# A minibinder against a DUF448 protein

The target is a DUF448 domain-containing protein from Auritidibacter.

Target sequence: MGSRLPVRTCIGCRAQQETPNLVRCACDMTADTRFVVVDWQRKLPGRGAWIHPNTQCVRRAVKSGAFHRAFRTRVNAESLRAVEAEFSKVLGELNQGQESGSKI

Starting binder: HFMSEKERREEEVLRKSALWIIEVIIESLEEKDDPEAKEGVKTLKKLQRQVKNKEISYKEAYKKLEKIYKKIEKFLQ

Predicted structure:
Amino acid sequence: MGSRLPVRTCIGCRAQQETPNLVRCACDMTADTRFVVVDWQRKLPGRGAWIHPNTQCVRRAVKSGAFHRAFRTRVNAESLRAVEAEFSKVLGELNQGQESGSKI
Amino acid sequence: HFMSEKERREEEVLRKSALWIIEVIIESLEEKDDPEAKEGVKTLKKLQRQVKNKEISYKEAYKKLEKIYKKIEKFLQ
Repeated sequence: MGSRLPVRTCIGCRAQQETPNLVRCACDMTADTRFVVVDWQRKLPGRGAWIHPNTQCVRRAVKSGAFHRAFRTRVNAESLRAVEAEFSKVLGELNQGQESGSKI
Repeated sequence: HFMSEKERREEEVLRKSALWIIEVIIESLEEKDDPEAKEGVKTLKKLQRQVKNKEISYKEAYKKLEKIYKKIEKFLQ
């Protein structure tokens, strides 16, 4: 009787998780550069890889080559560094809350 | 004809991602002491400005970024 939400494996820690708890990353497999982007809204075309939204899982996935395995191709290294930077920025903003937005 | 809400969300996400990718590539090229790499930095900074100022679409931004990357990827390993 139970319906289940889709389950995916986090490519960072390899734990299975229902998709509301994961973030999708996408890669346009038709482009030679194979840039990986963070698909926060799950609306981008292309193959997807799923990951917990925390720096530990993202860093582990990048260091271990998990993105290459998930997309079954060599993906762009600079875009993986960009993925790490984007997650760090977004997670840092969430942790600091909405009351404190200015450093200047 | 107006852009759908979905298209606006896709554009915003992809534009931000392009800016992150451009910045990382610039950082990597600046580590190289090579005139061709320095010309790549100049071209990428121009593209970065165009993306930030919405002077080009995100689709054109990624097409340009791909062409630039192919020219300078030899410096990036």

All structures are computed, as is every judgment of whether an edit strengthens, weakens or preserves binding.

## The hydrophobic contacts and their margins

The first variant makes three binder edits: L14I, I21Y and Y69S. L14 touches target L44, I21 nestles among target F35, S79 and A82, and Y69 meets target T33 while hydrogen-bonding to N76 and E78. Predicted affinity falls steeply, and the starting design remains the incumbent, the best so far. No reliable binding arrangement emerges. Tyrosine may overfill the space at position 21, but the edits cannot be separated.

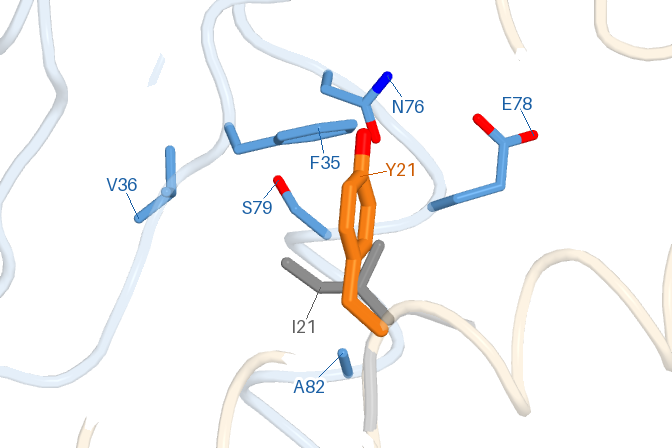
I21Y laid onto the earlier pose near target F35, S79 and A82, with the old side chain gray, the new one orange and target residues blue. Here and below, any dashes link polar atoms that lie close in one sampled model; a bond that most other predictions lack is treated as absent in the text.

W20N replaces a tryptophan lying across target A82, A85, E86 and K89. It is predicted to be tolerated, but is not retained. Asparagine hydrogen-bonds to target E86, perhaps compensating for the lost packing.

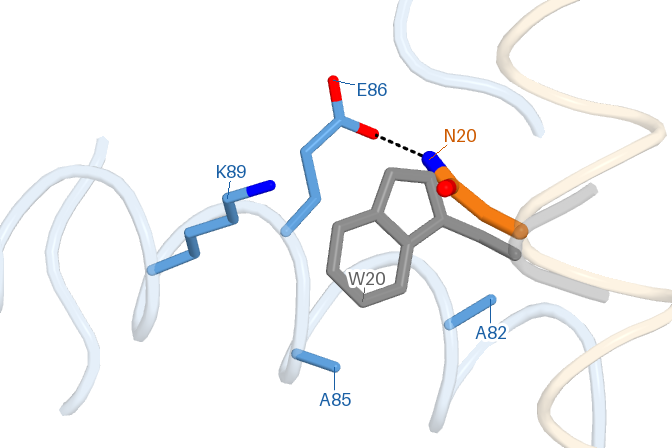
W20N beside target A82, A85, E86 and K89.

L65F enlarges a leucine that rests against target F35. The result is a large predicted loss, with no dependable model of the complex. Although two aromatic rings can pair favorably, there is probably too little room here for the second.

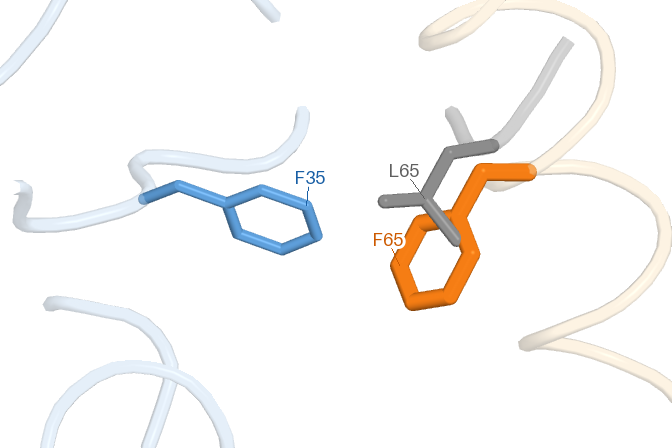
L65F beside target F35.

L76I alters a loop residue in contact with target E78. The edit is predicted to be damaging. Isoleucine still touches E78, while binder Y69 loses its hydrogen bond to target N76. Branching nearer the backbone may disturb the local fit.

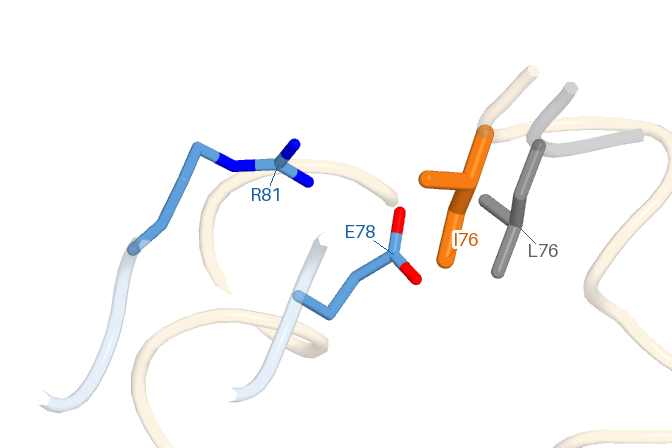
L76I near target E78 and R81.

## Along the first helix

K16R exchanges a lysine that has no persistent target contact. Predicted affinity rises, and this variant becomes the incumbent. Arginine reaches target E86, while binder R9 and V13 gain packing on target K43 and L44, respectively. The longer side chain, with its broad cationic tip, probably meets the glutamate more readily.

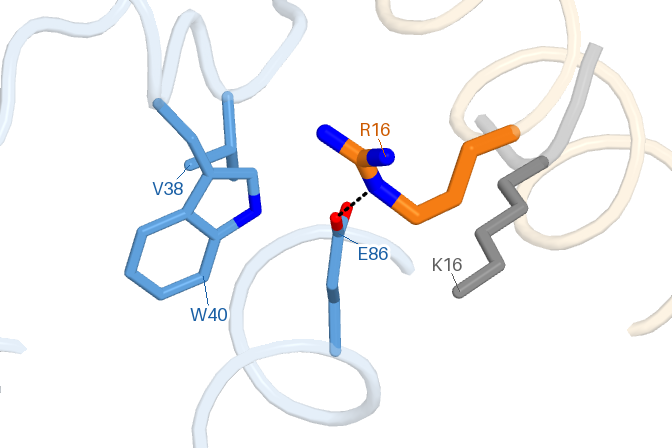
K16R near target V38, W40 and E86.

L14Y replaces a leucine that now touches target V37 and L44. It is predicted to be advantageous and joins K16R in the incumbent. Tyrosine keeps both partners, and binder E66 gains contact with target D32. The ring plausibly covers the two aliphatic side chains more fully.

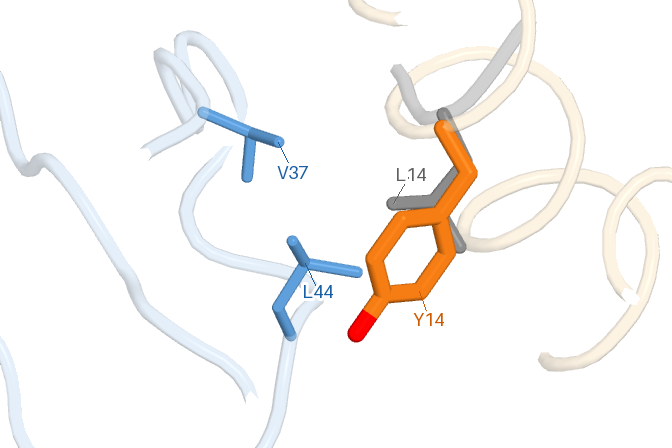
L14Y beside target V37 and L44.

## The third helix and the interface edges

Y62L substitutes a tyrosine that leans on target F35. Predicted affinity holds steady, and the incumbent stands. Leucine makes no lasting target contact, and binder E66 loses its hydrogen bond to the backbone of target T33, suggesting that neither interaction is essential.

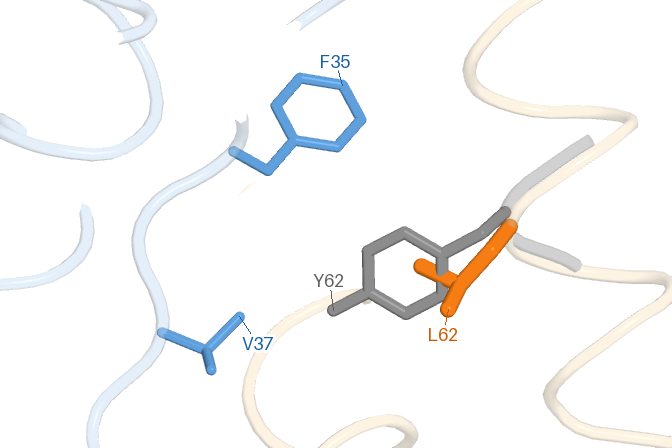
Y62L near target F35 and V37.

E66S shortens a glutamate that touches target D32 and T33 and hydrogen-bonds to their backbones, despite sharing the charge of D32. The edit is predicted to be neutral and is set aside. Serine hydrogen-bonds to T33; relief from repulsion may balance the contacts surrendered.

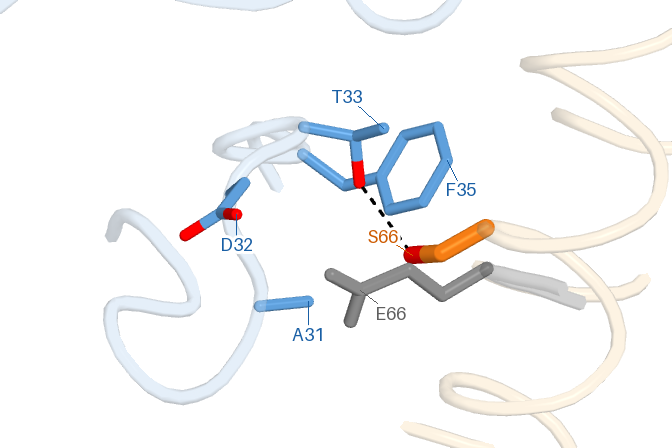
E66S beside target D32 and T33.

L76K puts a positive charge in place of the leucine against target E78. A predicted loss follows. Lysine forms a salt bridge with E78, but binder S28 loses its hydrogen bond to target R81. The new ion pair apparently cannot make up for disturbing this region.

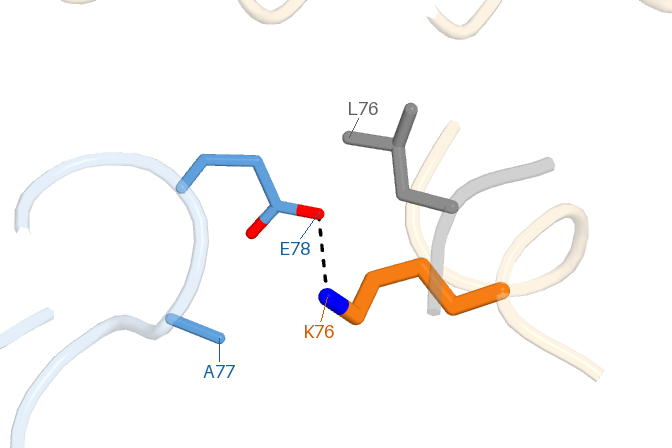
L76K near target A77 and E78.

R9E reverses the charge of an arginine lying against the similarly charged target K43. It is predicted to be tolerated, without displacing the incumbent. Glutamate forms a salt bridge with K43 and touches target Q41. Binder E66 meanwhile loses packing on target D32 and its backbone bond to T33, which may cancel any benefit.

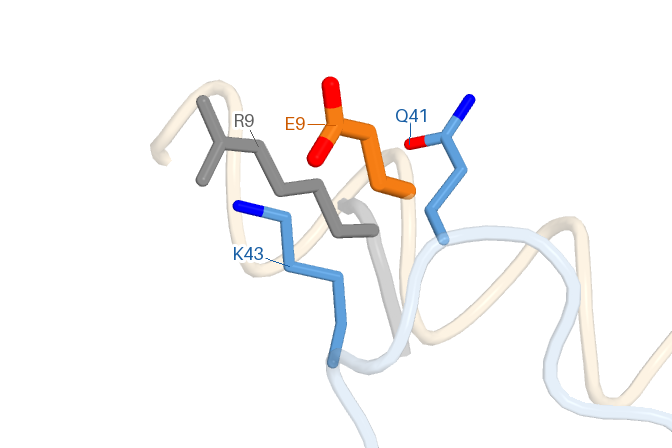
R9E beside target Q41 and K43.

The next variant combines Y14E, Y69K and Q77E. Binder Y14 covers target V37 and L44, Y69 touches target T33 and hydrogen-bonds to N76 and E78, and Q77 has no regular partner. Together they are predicted to be severely damaging, and the binder finds no convincing placement. Charge against the hydrophobic V37 and L44 is a plausible cause, though no edit is isolated.

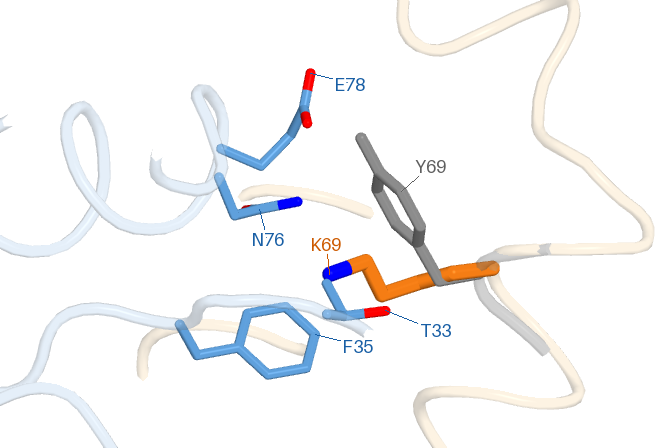
Y69K laid onto the earlier pose near target T33, N76 and E78.

## Around target E78 and R81

L76Q offers a neutral amide where leucine meets target E78. Predicted affinity falls. Glutamine preserves that contact, but the hydrogen bonds from binder S28 to target R81 and from binder Y69 to target N76 disappear. Leucine may help position the surrounding side chains.

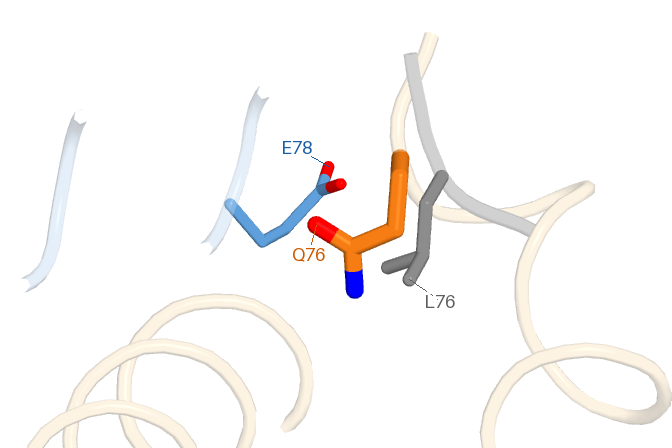
L76Q beside target E78.

W20I, S28I and Y69F arrive together. Binder W20 spans target A85, E86 and K89, S28 hydrogen-bonds to target R81, and Y69 to target N76 and E78. The predicted loss is large. I20 touches only E86, I28 has no steady partner, and F69 merely rests on E78. Binder E66 and K70 also lose interactions with target D32. Several weakened contacts may add up, but their individual shares are unknown.

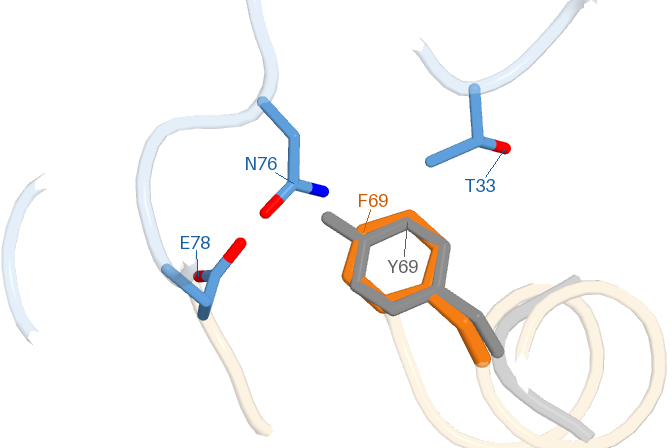
Y69F near target T33, N76 and E78.

S28P changes only the serine bonded to target R81. This is predicted to be damaging. Proline makes no stable target contact, and binder E66 loosens its hold on target D32 and T33. Both the missing hydroxyl and proline's tendency to distort helices could contribute.

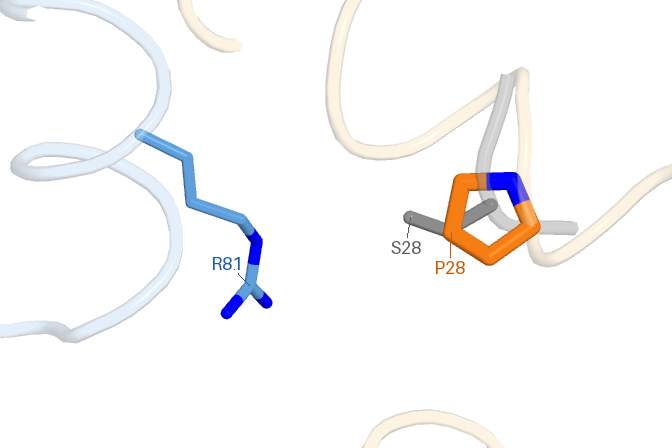
S28P near target R81.

Y69I removes the tyrosine that touches target T33 and hydrogen-bonds to N76 and E78. Predicted affinity is essentially unchanged, so the incumbent stays. Isoleucine contacts target F35 instead, and binder Y14 reaches target D28, while the salt bridges from binder R16 to target E86 and binder K70 to target D32 lapse. New packing seems able to replace the tyrosine's polar bonds.

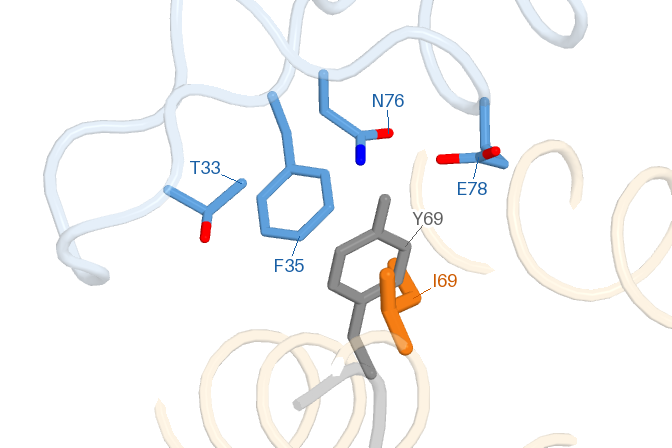
Y69I among target T33, F35, N76 and E78.

## Target F35 and the surrounding charges

Another variant joins I21T, L65F and E66Y. Binder I21 contacts target F35, S79 and A82, L65 also meets F35, and E66 bonds to the backbone of target D32 and T33. Predicted affinity falls sharply, with no credible bound pose. L65F caused a similar predicted loss alone and may suffice here, leaving the other edits unjudged.

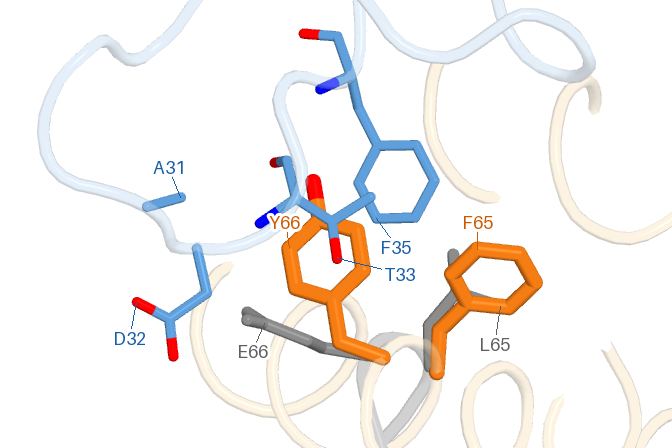
E66Y and L65F laid onto the earlier pose near target D32, T33 and F35.

R16D reverses the charge of the arginine salt-bridged to target E86. The outcome is a predicted loss. Aspartate has no consistent target contact, and neighboring contacts rearrange, with binder V13 moving from target L44 to W40. A short acidic side chain probably suits E86 poorly, in keeping with the predicted advantage of arginine over lysine.

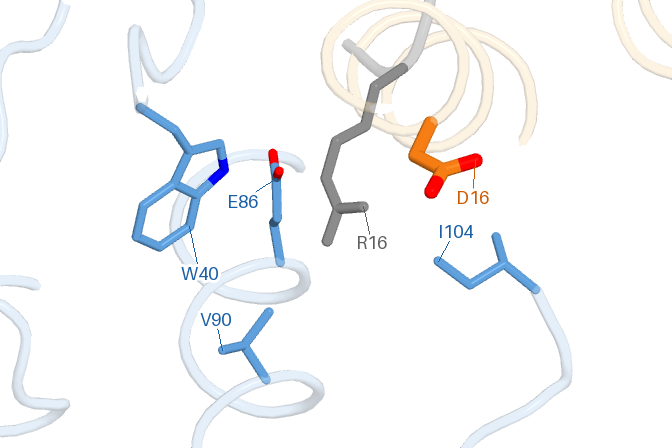
R16D near target W40, E86 and V90.

L76H places an imidazole where leucine touches target E78. It is predicted to be damaging. Histidine hydrogen-bonds to E78, yet the bond between binder S28 and target R81 is lost. All four replacements keep contact with E78 but lose a hydrogen bond elsewhere, suggesting that leucine's shape matters more than polar pairing.

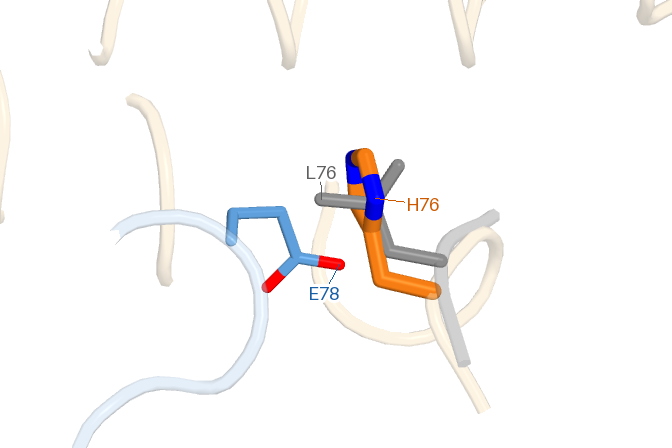
L76H beside target E78.

R9E, S17G and E66S are applied together. Binder R9 lies against target K43, S17 touches target V37, and E66 bonds to the backbone of target D32 and T33. The combination brings a predicted gain and becomes the incumbent. E9 forms a salt bridge with K43, G17 only grazes V37, and S66 hydrogen-bonds to T33, including its backbone. Binder Y14 and Y62 both gain contact with target D28. R9E and E66S were each predicted to be neutral alone, so glycine may allow a closer approach, or the edits may cooperate; S17G is never tested separately.

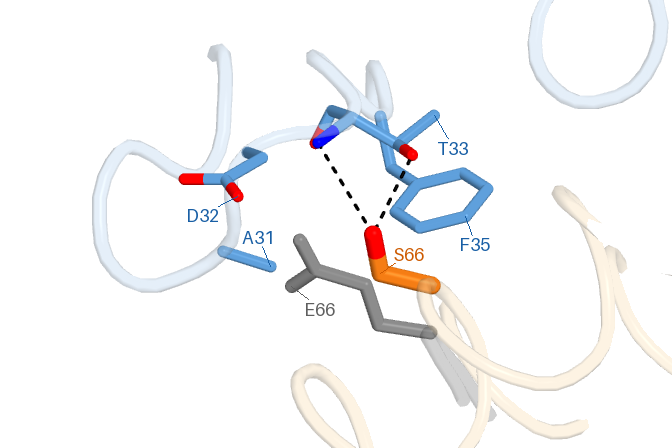
E66S near target A31, D32, T33 and F35.

## What the target favors

The best design carries R9E, L14Y, K16R, S17G and E66S. Its interface is confidently modelled, with a large predicted gain over the start.

Final binder: HFMSEKEREEEEVYRRGALWIIEVIIESLEEKDDPEAKEGVKTLKKLQRQVKNKEISYKEAYKKLSKIYKKIEKFLQ

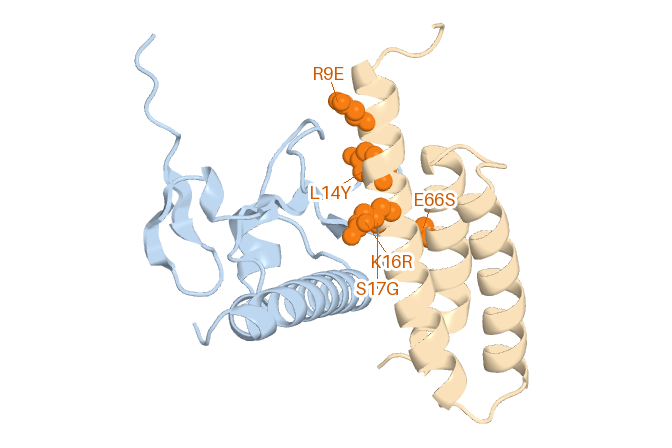
The whole final complex, with the target pale blue, the binder pale orange and side chains that differ from the start as orange spheres.

The predictions favor a closely fitted hydrophobic center: tyrosine at binder position 14 over target V37 and L44, and leucine at 65 against target F35. Binder I21 also meets F35, and V24 rests on target R81 and A82, though neither is tested alone. Around this center, they favor arginine at 16 facing target E86, serine at 28 bonding to target R81, and leucine at 76 beside target E78.

Glutamate at binder position 9 facing target K43, glycine at 17 near V37 and serine at 66 beside T33 are favored as a set. Positions 20, 62 and 69 are more permissive, each accepting one smaller residue with little predicted change.

The predictions argue against phenylalanine at binder position 65, aspartate at 16, proline at 28, and isoleucine or polar residues at 76. Against this target, a new salt bridge or hydrogen bond does not by itself raise predicted affinity; the surrounding fit appears to matter as much.